# Changing a nanobody against ferrous iron transport protein A

The target is ferrous iron transport protein A from Alphaproteobacteria.

Target sequence: MTMDVSLQDMKPGDSARVVGFAKGERDYRQRLLAMGLTPGAEFSVTRVAPMGDPVEITVRNFTLTLRKAEAAILRAKRT

Starting nanobody, numbered sequentially along the chain: DVQLQASGGGSVQAGGSLRLSCVASQNISDFDSMGWYRQVPGSQRERVALILDERTHYAGSVEGRFTISRDNAKNSIYLQMNNLKPEDSAVYYCRAYSWREYWGQGTQVTVSS

Co-folded model of the target and the binder:
């Protein structure tokens, strides 16, 4: 059984599917949703800056840049 | 009710430029994100550009050629489209997101070779 991981624990080249969001950060969850990162969305990590900010991911052919706090609350399942 | 009005489409030759505008009926700072989508008949609507929290994002096929921008004072977003290609021909739609989606009417962009 595969455990959920935080996006910030992933490396360039990793692929995953959004499964949910960490509790208590309503504003960051809303931003992720506004970017289309809903449960079931598939993405790959394309770049992680040295301090973990920003994290660059690709959803299909569309590139998104996430702040460290947003990446920290995104829960995913590796694919 | 929120209204979005897109304009600026037209016909140009390949290599040309166009600038799309989208005016909202309310303060655009109230949206979580705004962006541009496009659709060719028979295909699904695809995301072209997104602006959220001062950040801009693009489809790979338009990166380096298209620029989304925002002017809060005019309640508008823009899409500057440079080095246009025939494959950029589509109906372009403005989208805003908050607790729900809002869509504008499309504006046709036609790029001829």
């Amino acid at each position: 059984m595969t455990m959920d991981v935080s996006l910030q624990d992933m490396k360039p080249g990793d692929s995953a599917r959004v499964v949910g969001f960490a509790k208590g950060e309503r504003d960051y969850r809303q931003r992720l949703l506004a970017m289309g990162l809903t449960p079931g969305a598939e993405f790959s990590v394309t770049r992680v800056a040295p301090m973990g900010d920003p994290v660059e991911i690709t959803v299909r052919n569309f590139t998104l840049t996430l702040r460290k706090a947003e990446a920290a609350i995104l829960r995913a399942k590796r694919t | 009710d929120v209204q979005l009005q897109a304009s600026g489409g037209g016909s140009v030759q390949a290599g040309g430029s166009l600038r799309l505008s989208c005016v909202a009926s309310q303060n655009i700072s109230d949206f979580d994100s705004m962006g541009w989508y496009r659709q060719v008949p028979g295909s699904q609507r695809e995301r072209v550009a997104l602006i959220l929290d001062e950040r801009t994002h693009y489809a790979g096929s338009v990166e380096g050629r298209f620029t989304i921008s925002r002017d809060n004072a005019k309640n508008s977003i823009y899409l500057q489209m440079n080095n246009l290609k025939p494959e950029d021909s589509a109906v372009y739609y403005c989208r805003a997101y908050s607790w729900r989606e809002y869509w504008g009417q499309g504006t046709q962009v036609t790029v001829s070779s």

All structures and binding outcomes here come from computer prediction, not measurement.

## Round 1: R55G

What is your best estimate: does R55G strengthen, weaken or preserve binding relative to the starting design, our first running best?

Prediction: It weakens binding greatly, by this estimate.

In CDR2, R55 forms a salt bridge with target E70, hydrogen-bonds to the backbone of target T65 and lies against target R67. Glycine has no side chain to do this work, and the variant cannot be placed reliably on the target. R55 stays.

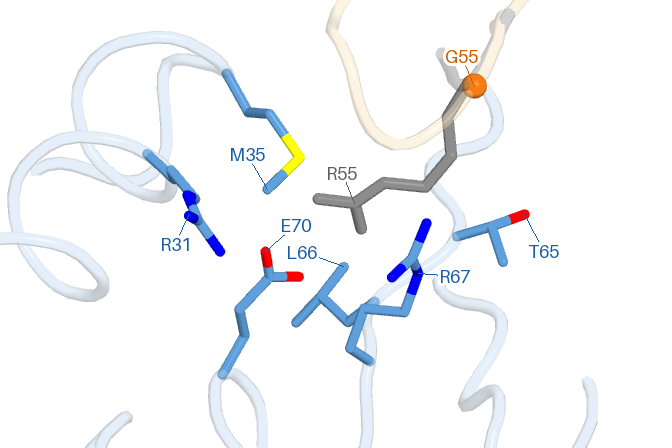
R55G overlaid on the earlier pose near target T65, R67 and E70, with the old side chain gray, the new one orange and target residues blue. Here and below, any dashes link polar atoms that lie close in one sampled model; the text goes by what most predictions agree on, which may be fewer bonds.

## Round 2: D32N

Does D32N enhance binding to the target?

Prediction: No, it reduces binding sharply.

D32, in CDR1, hydrogen-bonds to Q30 on a target helix. Asparagine drops the negative charge but can still form hydrogen bonds, so that contact hardly explains why the binding mode becomes uncertain. The change is discarded.

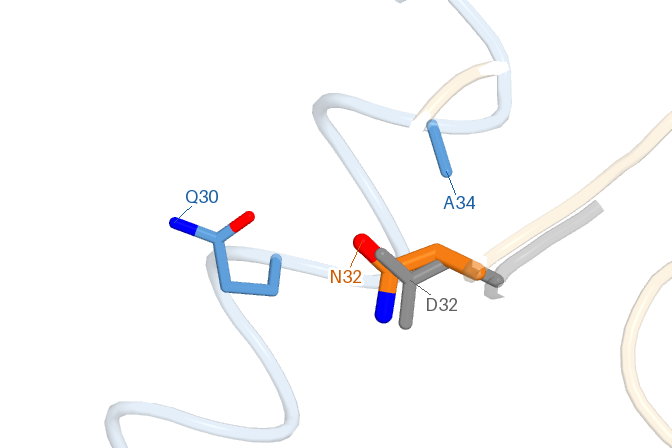
D32N beside target Q30 and A34.

## Round 3: D32S/S33I/S98T

Does D32S/S33I/S98T leave binding unchanged?

Prediction: No, binding goes down a long way.

D32 again gives way, and isoleucine removes the hydroxyl from its neighbor S33, which hydrogen-bonds to the backbone of target A34. S98, in CDR3, only grazes target Q30. No dependable complex emerges, and we cannot blame any single change. None is kept.

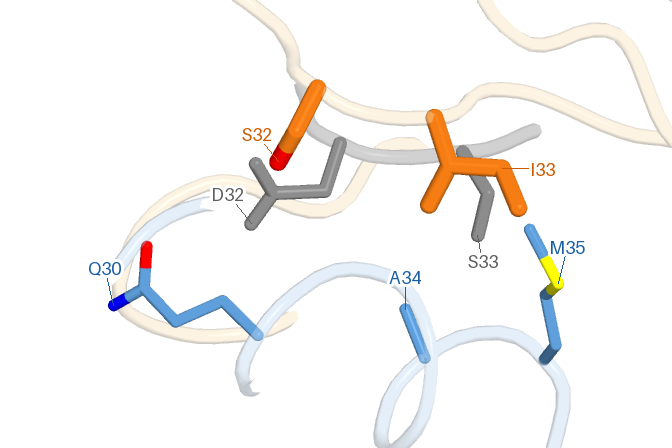
D32S and S33I near target Q30, A34 and M35.

## Round 4: S33T/L52V/Y58N

What would you expect if S33T/L52V/Y58N were applied to the binder?

Prediction: Expect much weaker binding, probably.

Threonine adds a branch at S33, beside target A34. Valine shortens CDR2's L52, which rests on target R31, A34 and M35. Asparagine replaces the ring of Y58, whose backbone pairs with that of target T63. The variant's placement is unreliable and the cause unresolved, so the starting design remains the running best.

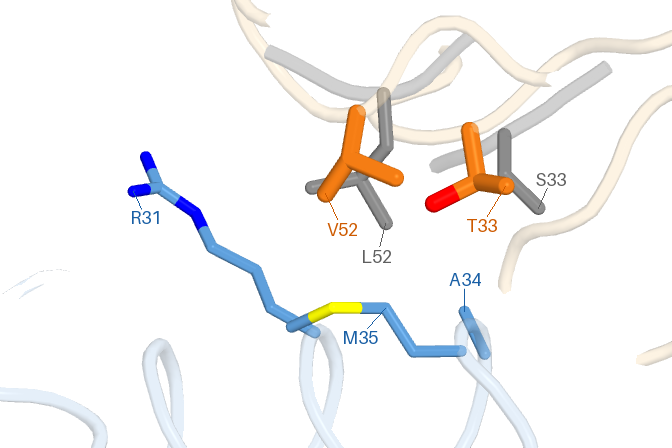
S33T and L52V near target R31, A34 and M35.

## Round 5: D32Y

True or false: compared with the running best, D32Y changes binding very little.

Prediction: False; binding improves.

Tyrosine gives up the hydrogen bond to target Q30, makes one to target D27, and lies along D27, Q30 and R31. Its broad ring and polar tip plausibly suit this helix better than a short side chain does. Elsewhere, binder A59 meets target F62, and binder Y97 hydrogen-bonds to Q30. D32Y joins the running best.

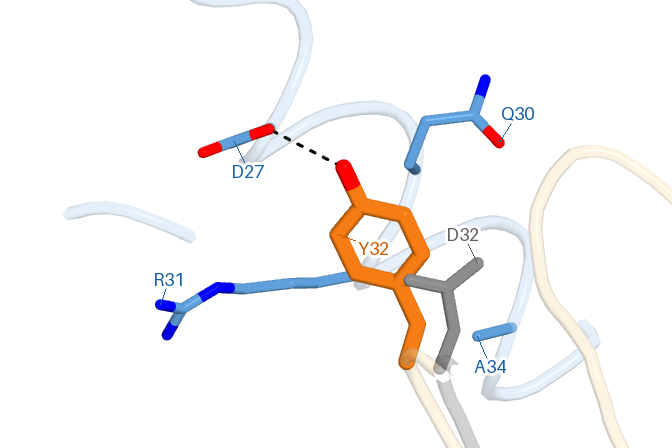
D32Y with target D27, Q30, R31 and A34.

## Round 6: S33G/L52V/S98K

Would S33G/L52V/S98K bind more weakly than the running best, or more strongly?

Prediction: More strongly, most likely.

G33 loses serine's hydrogen bond to target A34. V52 also leaves A34 but keeps target R31 and M35, while K98 makes no lasting contact. Binder D53 now leans against R31, although Y32 slips off it and Y97 loses its bond to target Q30.

Smaller residues may let the loops settle closer, but the contacts do not clearly explain the gain. L52V also appeared in round 4, so its companions seem to matter. All three changes carry forward.

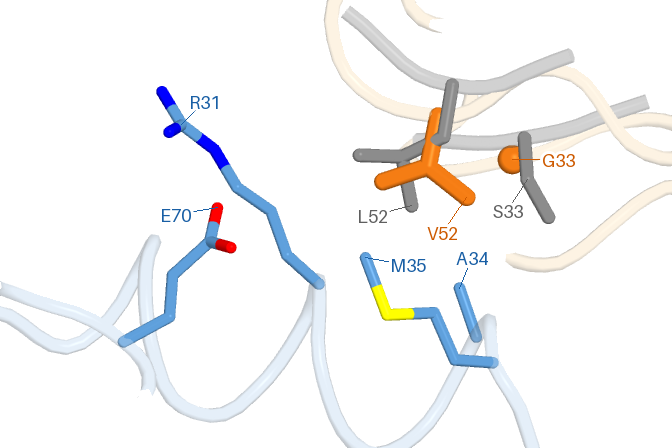
S33G and L52V near target R31, A34 and M35.

## Round 7: Y32F/G33H/H57R

By your estimate, does Y32F/G33H/H57R strengthen, weaken or preserve binding?

Prediction: It weakens binding severely.

Phenylalanine lacks the hydroxyl Y32 offers target D27, and histidine adds bulk beside target A34. Arginine puts a positive charge where CDR2's H57 covers target F62, L64 and T65, a largely nonpolar patch. Any of these could explain why no convincing complex forms. All are dropped.

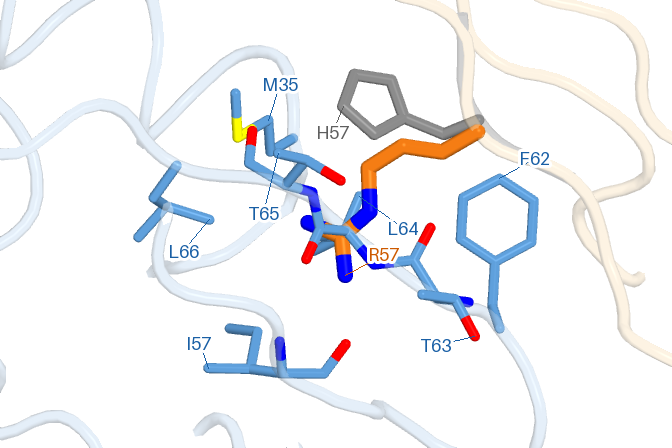
H57R overlaid on the earlier pose near target F62, L64 and T65.

## Round 8: H57M

Does the H57M variant enhance binding?

Prediction: Yes, it enhances binding.

Methionine covers the same target strand at F62, L64 and T65, but loses histidine's hydrogen bond to the T65 backbone. A flexible, nonpolar side chain probably fits this surface well enough to outweigh that loss. H57M enters the running best.

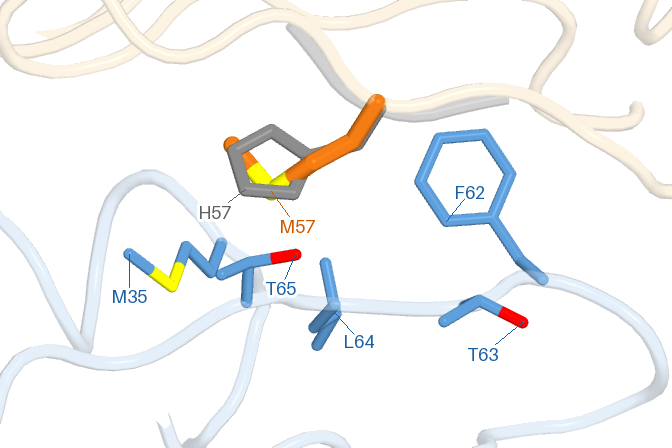
H57M against target F62, L64 and T65.

## Round 9: D30S/F31I/W99G

Does D30S/F31I/W99G leave binding unchanged?

Prediction: Yes, essentially unchanged.

Binder positions 30 and 31, in CDR1, have no persistent target contact before or after. W99, in CDR3, rests on target R26 and Q30 and hydrogen-bonds to Q30 through its backbone, whereas glycine merely brushes Q30. A visible contact can apparently be expendable. The running best stands.

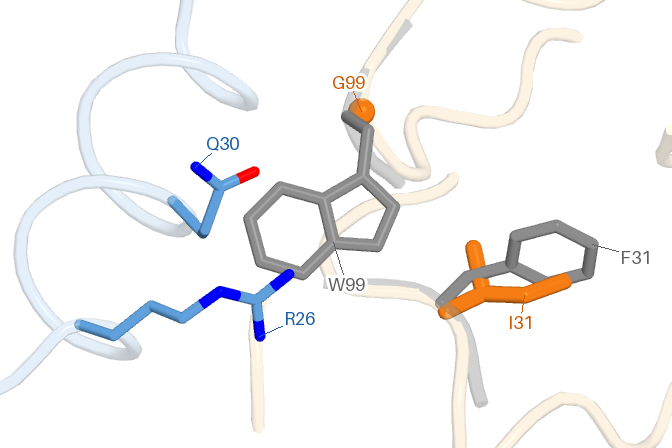
W99G and F31I, shown with target R26 and Q30.

## Round 10: A59I

What would you expect from A59I?

Prediction: Expect roughly unchanged binding.

At the end of CDR2, alanine and isoleucine both touch target F62, while the variant loses the backbone hydrogen bond between binder G60 and target N61. The extra nonpolar bulk seems to bring no net benefit. A59 stays.

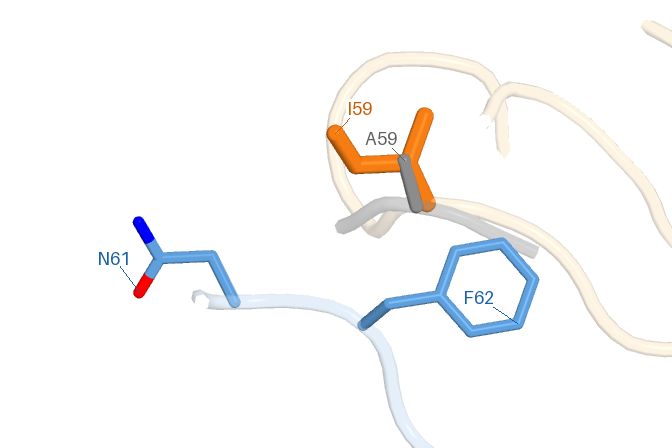
A59I beside target N61 and F62.

## Round 11: Y32M

True or false: Y32M makes very little difference to binding.

Prediction: False; binding deteriorates.

Methionine lies against target Q30, R31 and A34 but loses target D27 and the hydrogen bond to it. Binder W99 loses its backbone bond to Q30, while framework Q44 gains a hydrogen bond to target R60. Of the residues tried at position 32, only tyrosine combines a ring with a hydroxyl, which may be its advantage. Y32 stays.

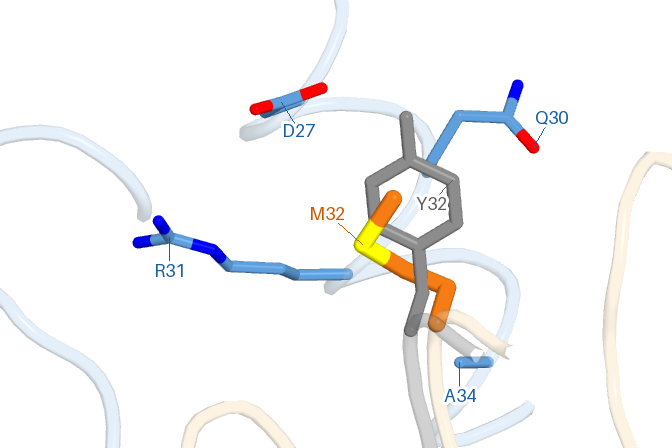
Y32M with target D27, Q30, R31 and A34.

## Round 12: W99E

Would the W99E variant bind more weakly than the running best, or more strongly?

Prediction: Probably neither; roughly equal.

Glutamate gives up tryptophan's contacts with target R26 and Q30, apart from a faint touch on Q30. Despite its charge, it forms no salt bridge with R26. This single change supports the suggestion from round 9 that the tryptophan contributes little. It is not adopted.

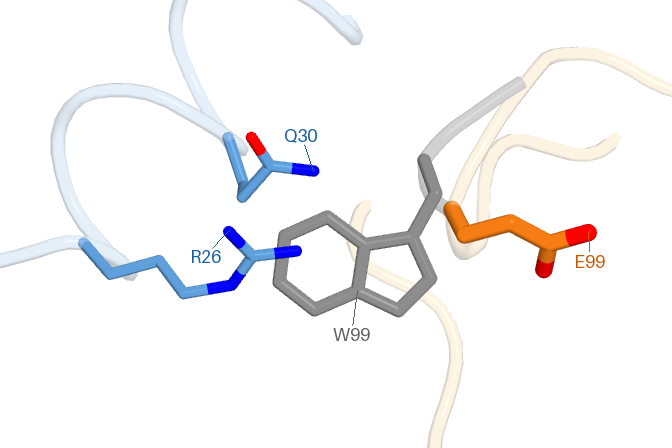
W99E near target R26 and Q30.

## Round 13: R55K

What is your estimate for R55K: strengthened, weakened or preserved binding?

Prediction: Weakened, by this estimate.

Lysine keeps the salt bridge to target E70 and the hydrogen bond to the target T65 backbone, but no longer lies against T65 and R67. Binder L50 also loses target M35, and binder G60 its bond to target N61. Charge alone seems insufficient, and arginine's flat guanidinium group may supply the missing surface. R55 is retained.

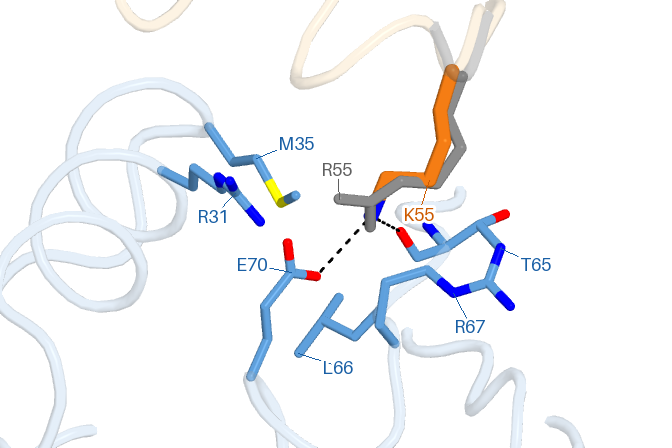
R55K near target T65, R67 and E70.

## Round 14: Y58F

Does Y58F enhance binding?

Prediction: No, binding is about the same.

In the running best, CDR2's Y58 only skims target F62 and T63. F58 makes a backbone-to-backbone hydrogen bond with T63, as Y58 did in the starting design. That bond needs no particular side chain, and the hydroxyl appears dispensable. The running best keeps Y58.

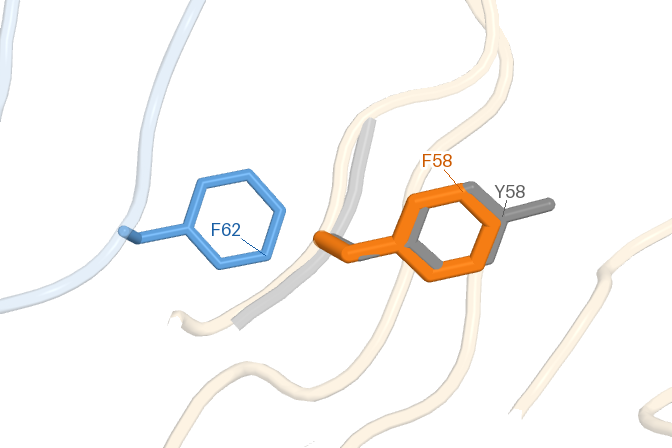
Y58F near target F62.

## Round 15: Y97I

Does Y97I leave binding unchanged?

Prediction: No, binding goes down.

Y97, in CDR3, covers L33 and A34 on the target helix, while isoleucine reaches only A34. Binder W99 also loses its hold on target Q30. Since W99 tolerates replacement, the lost coverage of L33 is the likelier cause. Y97 stays.

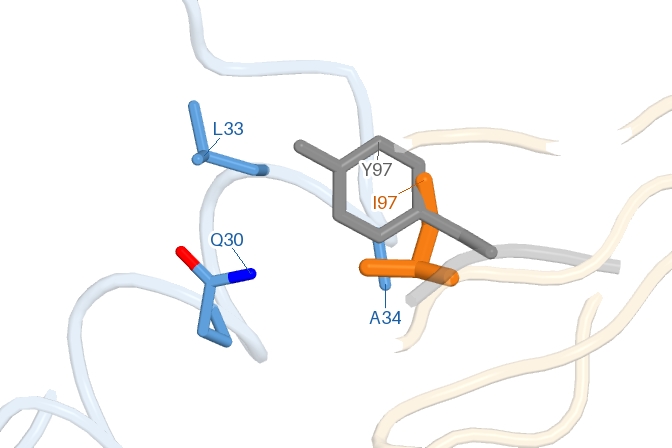
Y97I beside target Q30, L33 and A34.

## Round 16: R55Y

What would you expect if R55Y were applied to the running best?

Prediction: Expect far weaker binding, probably.

Tyrosine preserves the close contact with target T65 and R67 but loses both the E70 salt bridge and the T65 backbone hydrogen bond. Binder D53 stops leaning on target R31, and framework R47 approaches the like charge of target R60. Taken with glycine and lysine, this suggests that position 55 needs arginine's charge, hydrogen bonding and flat surface together. R55Y is discarded.

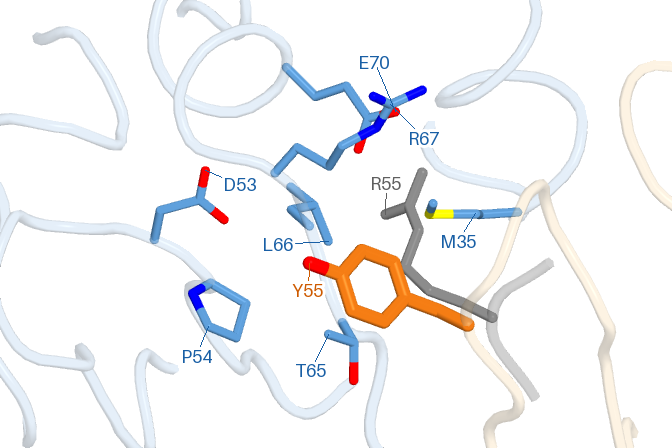
R55Y near target T65, R67 and E70.

## What this target wants from a binder

The overall best is the design from round 8, carrying D32Y/S33G/L52V/H57M/S98K. It is predicted to bind far better than the starting design, with a confidently modelled interface.

Final sequence: DVQLQASGGGSVQAGGSLRLSCVASQNISDFYGMGWYRQVPGSQRERVALIVDERTMYAGSVEGRFTISRDNAKNSIYLQMNNLKPEDSAVYYCRAYKWREYWGQGTQVTVSS

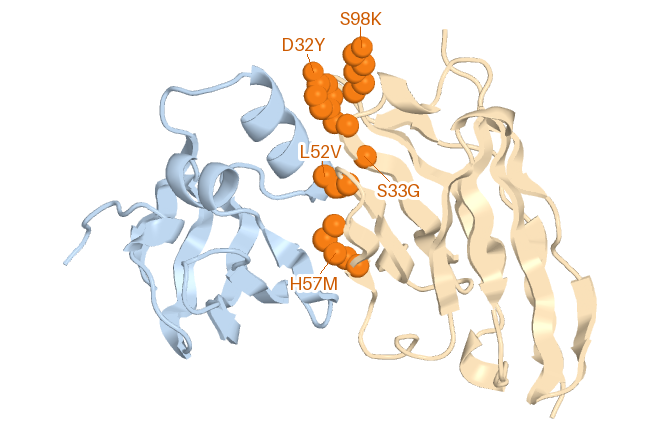
The final complex, target pale blue and binder pale orange, with side chains that differ from the start as orange spheres.

Along the target helix, the predictions favor tyrosine at binder position 32, reaching D27 and Q30, and at 97, covering L33 and A34. Small G33 and V52 are favored only as a group with K98. Along the target strand, they favor flexible, nonpolar methionine at 57, over F62 and L64, and arginine at 55, linking T65 and E70.

Other modelled contacts go untested: binder R47 and L50 meet target M35 and F62, binder D53 forms a salt bridge with target R31, and binder R95 hydrogen-bonds to the target A34 backbone. Binder positions 30, 31, 58, 59 and 99 tolerate some changes without predicted gain.

The predictions argue against replacing R55, even with lysine, trading Y32 or Y97 for a nonaromatic side chain, or putting asparagine at 32. Every variant with a residue larger than serine at 33 also fares poorly, though always alongside other changes.